The starting design is a 63-residue minibinder of three helices, which lays its first two against a largely helical patch on a phosphopantetheine binding protein from Myceligenerans.

Target: MTTHDVSKMDSTVTDDLAAAVGESWAEVLGVAPGTPGTFLSLGGHSIAANRLRSRLARLGVTVTLTDLFDDPSLEDLLHTLRGRADTATDDQDEVSR

Starting design: MSITKSDIIVAFEWIILLKKYVRKNPRRVVRILRRELEILTDPRFDPAKKEVRELLKEIEAEA

Here is the predicted structure of the unmutated complex.
């Protein structure tokens, strides 16, 4: 029954959610909002990654340590999160139970 | 800075991830590991820091 979210335009990343993700990103990295760069180039590390993952989980957004380790920019991360929402509705990449 | 138990767990998870990527980009992994040594200052991270130092040693021996 959890497959109903496909047609809702889904709780994919909205503009408000994207802004909240951007604020969380800047705060855990200790940079001004809008600072260009990638997670690791802006000083990202294990603790920052944990804090960002935790903050985004409270917003209902799942991000993995691999997502951050791949050294995304904020735009890259948002693109990944949007693509994950689209792909997750297909269920092809997850074990079918 | 207030260190949580999940910070300690994630430090180990981060190291495990780094081990998987060493072959793809060893220079990036070294930079990240050295950053971890600078950040993981609380003594509760000492076991994770030991893992970081050992991995650095392995990478440098292969270079």
């Amino acid at each position: 029954m959890t497959t109903h979210d496909v047609s809702k335009m889904d709780s994919t990343v909205t503009d408000d959610l994207a802004a909240a993700v951007g604020e969380s990103w800047a705060e855990v990295l200790g940079v001004a909002p809008g600072t260009p760069g990638t997670f690791l180039s802006l000083g990202g590390h294990s603790i920052a990654a944990n804090r960002l993952r935790s903050r985004l989980a409270r917003l209902g957004v799942t991000v993995t340590l691999t997502d951050l380790f791949d050294d995304p920019s904020l735009e890259d991360l948002l693109h990944t999160l949007r693509g994950r929402a689209d792909t997750a509705t297909d269920d092809q990449d997850e074990v079918s139970r | 800075m207030s260190i949580t138990k999940s910070d300690i767990i994630v430090a180990f998870e981060w190291i495990i991830l780094l081990k998987k990527y060493v072959r793809k980009n060893p220079r990036r992994v070294v930079r990240i590991l050295r950053r971890e040594l600078e950040i993981l200052t609380d003594p509760r991270f000492d076991p994770a820091k030991k893992e970081v130092r050992e991995l650095l040693k392995e990478i440098e021996a292969e270079a």

On the binder's first helix, W14 nestles among target L40, H45, S46, A49 and F69, while V10, E13, L17, L18 and Y21 cover target L65 and F69 between them. Binder S6 and D7 hydrogen-bond to target N50, and D7 also pairs with target R51. From the second helix, R35 and E36 hydrogen-bond to target G43 and S46, respectively, and binder I39, L40 and F45 gather around target I47. All structures here are computed, so every effect on binding is a prediction and none is a measurement.

The first round introduces S6E/V10Y/L18M, and predicted binding is weaker. E6 gives up the hydrogen bond to target N50, Y10 trades target S46 and L65 for R53, and M18 stays on target F69. Either the lost bond or the bulky ring could be responsible.

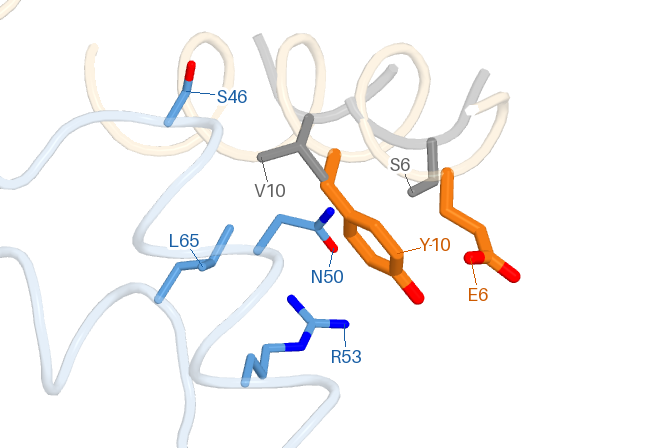
V10Y and S6E beside target S46, N50, R53 and L65, with old side chains gray, new ones orange and target residues blue. Here and below, any dashes link polar atoms that lie close in one sampled model; only those that persist from model to model count as bonds in the text.

With S2P/V10T, predicted affinity rises, and this becomes the working design. Threonine keeps valine's branched shape and its contact with target L65, while adding hydrogen bonds to target N50 and R53. That plausibly suits a spot where polar and nonpolar surfaces meet, though P2, which only grazes target R51 here, may contribute too.

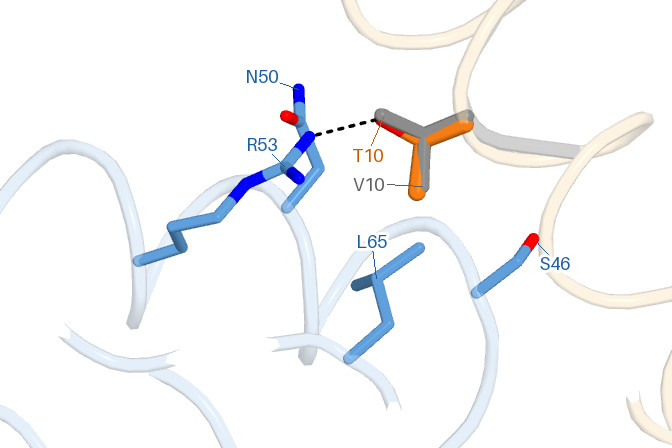
V10T with target S46, N50, R53 and L65.

L18Y/F45I ranks far worse. Y18 still meets target F69, but binder residues 39 and 45 both lose target I47. Binder I3 and D7 now touch it instead, apparently without compensating.

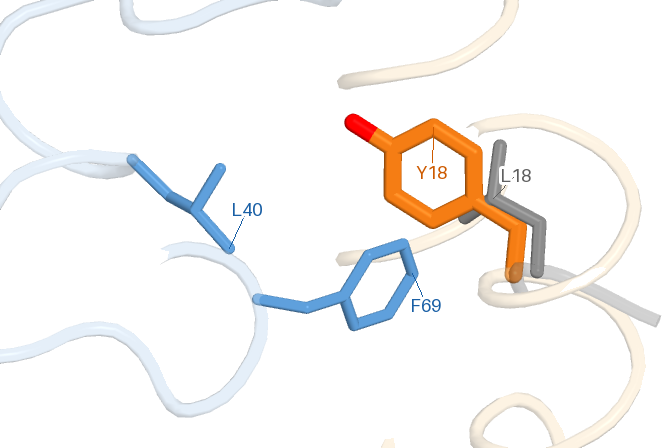
L18Y with target L40 and F69.

S6H/L17S/E36Y is predicted to diminish binding sharply. The model cannot place this binder reliably, so its contacts are unknown. The mutations replace side chains that hydrogen-bonded to target N50 and S46 and covered target L65 and F69, and any of those losses could matter.

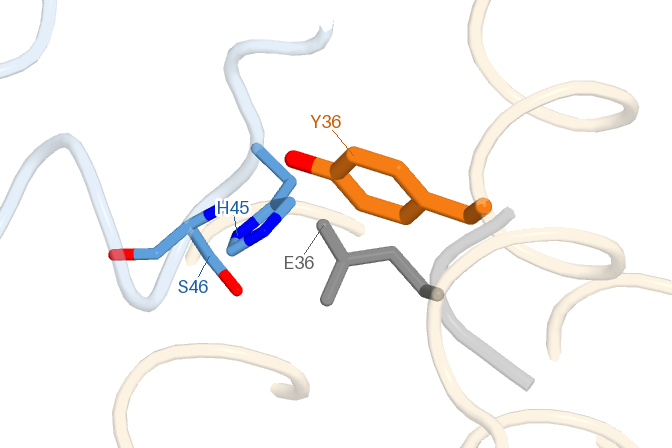
E36Y with target H45 and S46.

Predicted binding is stronger with M1P/I8V/E62A, and all three are carried forward. P1 rests against target R51, which methionine only brushed, while binder W14 gains target L65 and binder I32 gains target L40. Residues 8 and 62 make no lasting target contact before or after, so any effect of theirs is probably indirect.

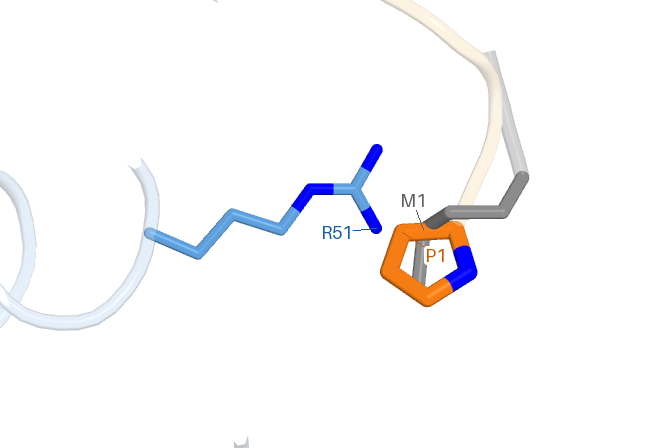
M1P with target R51.

For D7E/W14A/Y21L, predicted affinity falls. Alanine retains only target F69 from the tryptophan's broad footprint, and L21 lets go of that same ring. E7 keeps the salt bridge to target R51 but loses the hydrogen bond to N50. The emptied hydrophobic site is a likely cost.

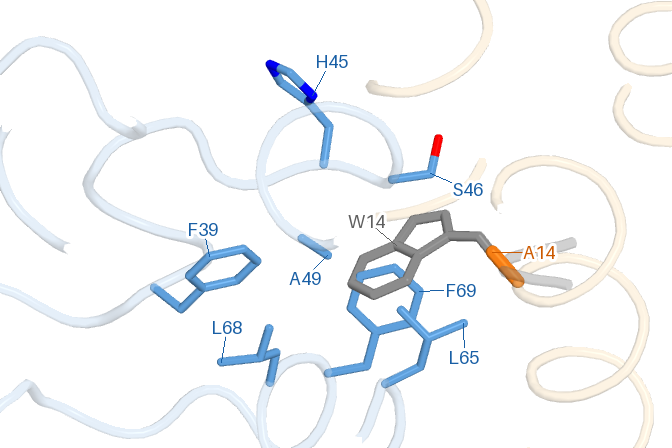
W14A with target F39, H45, S46, A49, L65, L68 and F69.

D7E/R35M/L40I ranks much worse. Again the longer acid reaches target R51 without hydrogen-bonding to N50. M35 and I40 keep their predecessors' contacts with target G43 and I47, but binder I39 slips off I47. These modest shifts do not fully explain so large a drop.

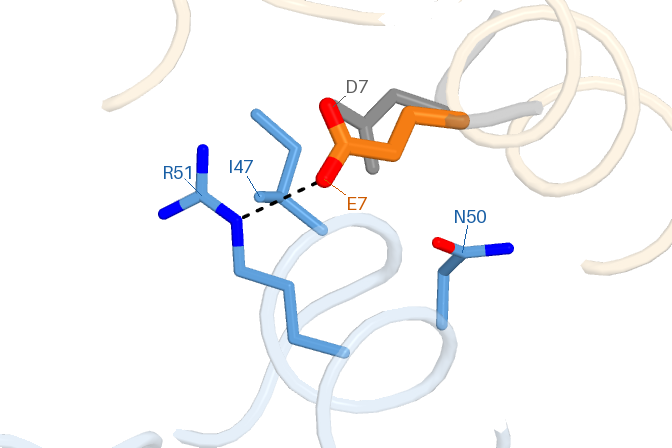
D7E with target I47, N50 and R51.

Next comes L40F/F45S, and predicted binding is weaker. Both positions lose target I47: F40 merely skims target S46, and S45 has no persistent partner. Stripping this nonpolar cover from I47 probably hurts, even though binder I3 and D7 pick up contact with it.

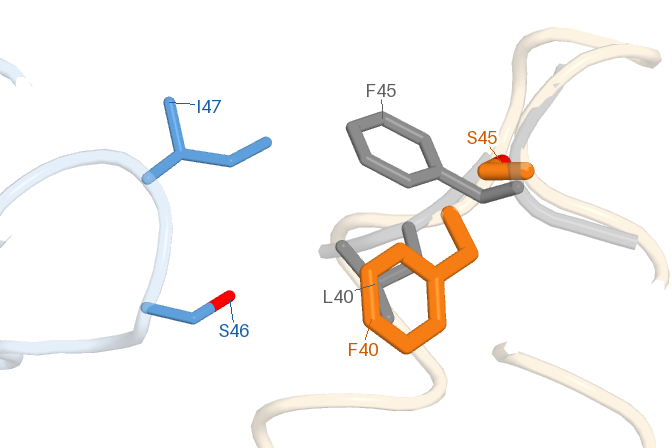
L40F and F45S with target S46 and I47.

L18Y/F45Y is predicted to diminish binding greatly. The tyrosines keep contact with target F69 and I47, respectively, yet binder R28 and I32 both lose F69. Y18 has now appeared in two large drops, suggesting crowding there, although each time position 45 changed too.

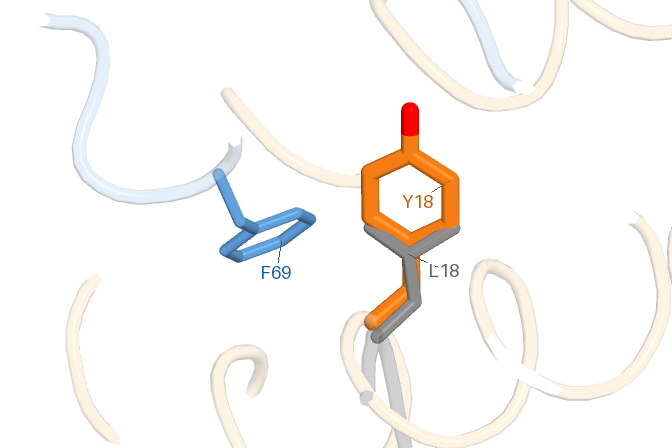
L18Y with target F69.

Predicted affinity falls steeply with W14A/R28L. Alanine again vacates most of the tryptophan's site. L28 touches target L40 but forfeits arginine's salt bridge to target D71 and its hydrogen bond to the F69 backbone, and binder Y21 leaves F69 as well. Losing the polar anchor may compound the loss of packing.

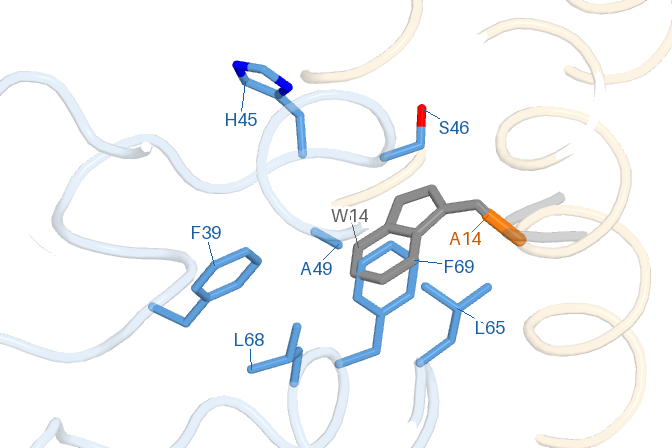
W14A with target F39, H45, S46, A49, L65, L68 and F69.

P1E/R35A/F45Y ranks worse. E1 forms a salt bridge with target R51 and Y45 stays on target I47, but A35 no longer reaches target G43. Binder W14 and I32 also lose target L65 and L40, respectively, so the new charge pair seems unable to offset a looser fit.

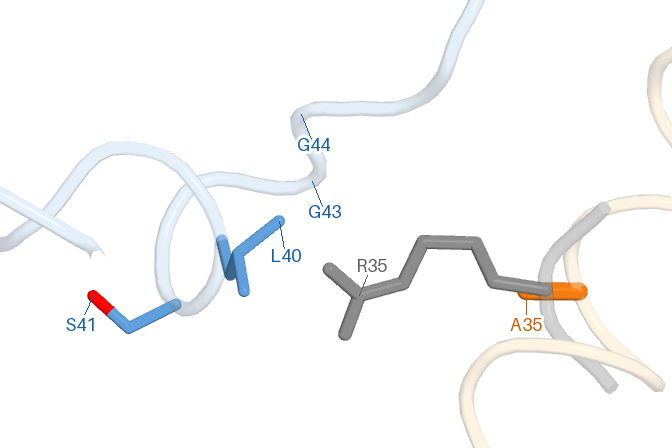
R35A with target L40, S41, G43 and G44.

I16A/L18A/I39V is predicted to boost binding and becomes the working design. A18 still touches target F69, V39 keeps target H45 while releasing I47, and position 16 remains off the interface. Binder W14 now also reaches target F39 and L68. Smaller side chains may let the tryptophan settle further in, though no single mutation can be credited.

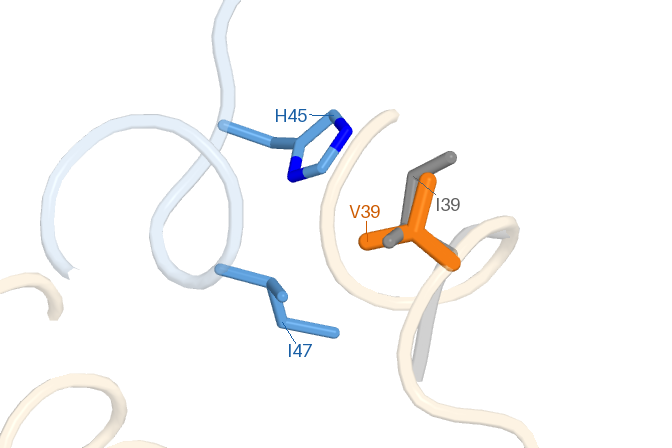
I39V with target H45 and I47.

With D7R/R35Y/V39Y, predicted binding is much weaker. R7 puts a positive charge beside target R51, replacing a salt bridge with likely repulsion, and loses the hydrogen bond to target N50. Binder P1 and P2 also leave R51. Y35 drops the hydrogen bond to the target G43 backbone, while Y39 stays on target H45.

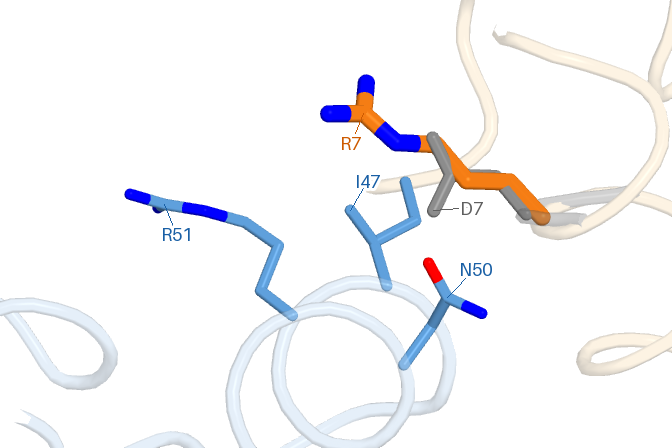
D7R with target I47, N50 and R51.

T10L/F45V ranks far worse. Leucine touches target N50, R53 and L65 but cannot offer threonine's hydrogen bonds, and V45 falls short of target I47. Binder W14 also loses target L40. Leucine's different shape and the missing ring at 45 are both plausible causes.

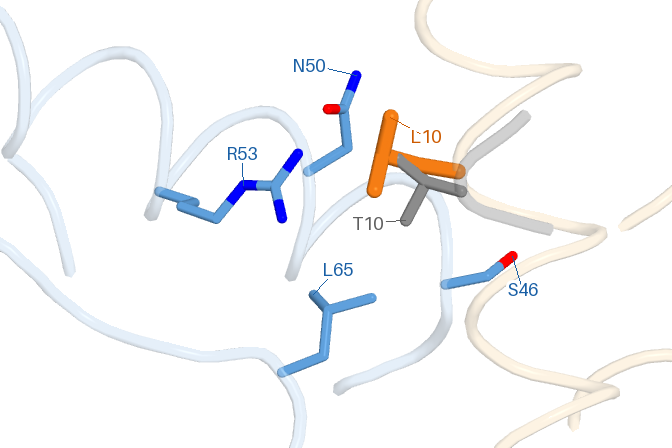
T10L with target S46, N50, R53 and L65.

Predicted affinity falls with I3K/A18Q. K3 only grazes target R51, and Q18 keeps target F69. However, binder P1 and P2 come away from R51, and binder W14 loses target F39. The lysine's charge may be unwelcome near the arginine, or glutamine may undo the closer fit.

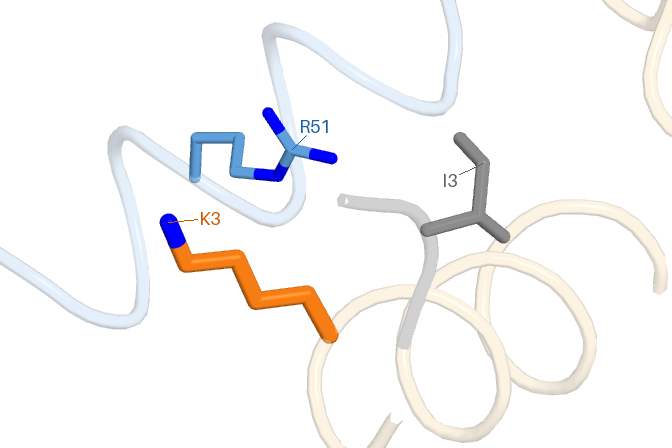
I3K with target R51, the old binder superimposed on the new pose.

A11L/L17M/R35H is predicted to diminish binding substantially. L11 presses on target S46, M17 adds target T66 to L65 and F69, and H35 preserves the hydrogen bond to the target G43 backbone. The contacts offer no clear explanation, and touching more of the target does not ensure a better rank.

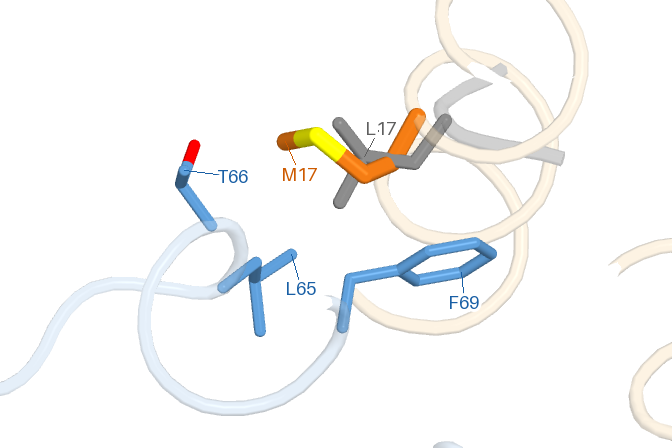
L17M with target L65, T66 and F69.

P1A/T10I leaves predicted binding essentially unchanged, and is not carried forward. I10 lies against target N50 and L65 without hydrogen bonds, A1 hardly reaches target R51, and binder E13 loses target R53 and L65. Threonine's hydroxyl therefore looks dispensable. The branch close to the backbone, shared by valine, threonine and isoleucine, may matter more.

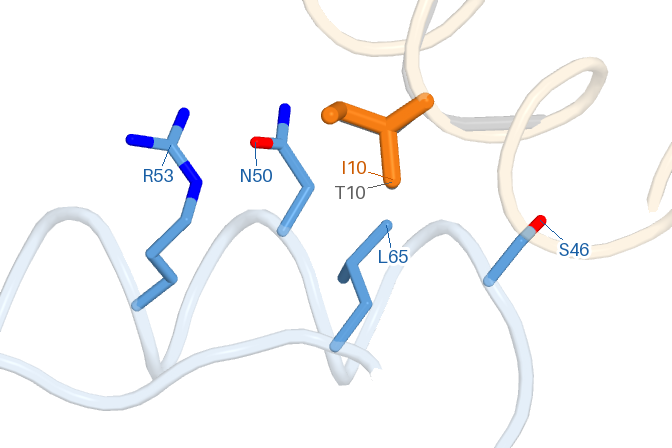
T10I with target S46, N50, R53 and L65.

Y21F/E36D ranks about the same, so the working design stands. F21 keeps target F69 and adds T66, while the shorter D36 still hydrogen-bonds to both the side chain and backbone of target S46. Keeping a ring at one site and an acid at the other appears to preserve what each contributes.

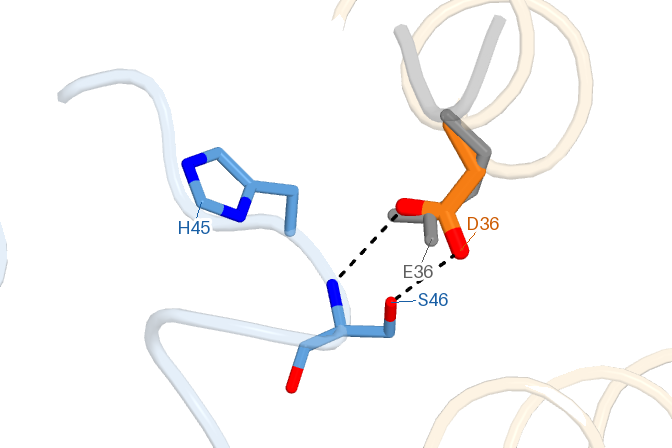
E36D with target H45 and S46.

With D7G/A11Y/R35L, predicted affinity falls sharply. Glycine abandons the bonds to target N50 and R51 and may loosen the helix. Y11 leans on target S46, and L35 touches target G43 and H45 but loses the hydrogen bond. Binder P1 and P2 lose target R51, and T10 its bond to target R53, suggesting that this polar end of the interface comes undone.

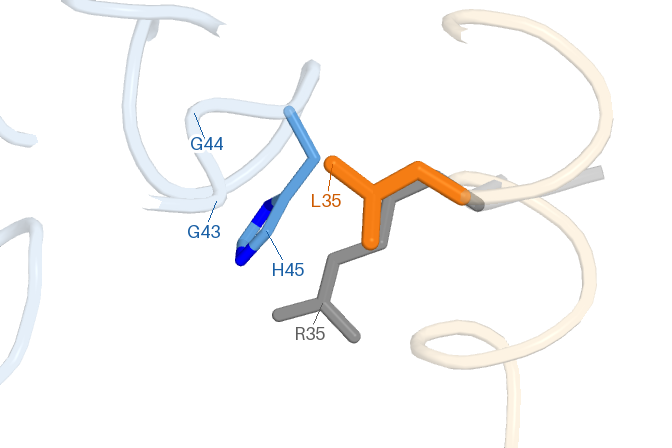
R35L with target G43, G44 and H45.

The best design overall carries M1P/S2P/I8V/V10T/I16A/L18A/I39V/E62A. It ranks far better than the start, and its interface is modeled with confidence.

Final design: PPITKSDVITAFEWIALAKKYVRKNPRRVVRILRRELEVLTDPRFDPAKKEVRELLKEIEAAA

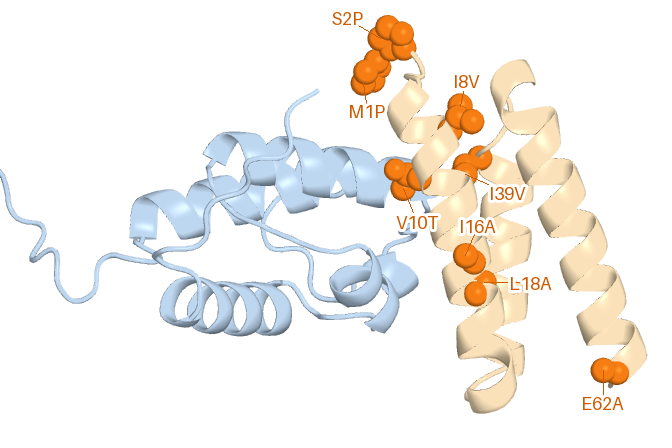
The final complex, with the target pale blue, the binder pale orange and side chains that differ from the start as orange spheres.

For this target, the predictions favor a tryptophan at binder position 14, spanning the site lined by target F39, L40, L65, L68 and F69. Around it they favor leucine at 17, an aromatic ring at 21 and a small residue at 18. Binder L40 and F45 supply the nonpolar cover for target I47, with a compact valine at 39 against target H45.

At the polar edges, the preferred binder residues are serine at 6 and aspartate at 7 facing target N50 and R51, with the N-terminal prolines alongside R51. Threonine or isoleucine suits position 10, and either acid at 36 can hold target S46. Arginines at 28 and 35 reach target D71 and the G43 backbone, respectively.

The modeled results argue against positive charge near target R51, bulky residues at binder 11 or 18, tyrosine or leucine at 10, and replacing binder D7, W14, R35 or F45. Because every round combines mutations, these preferences are inferences from recurring patterns, and none is established for a single position alone.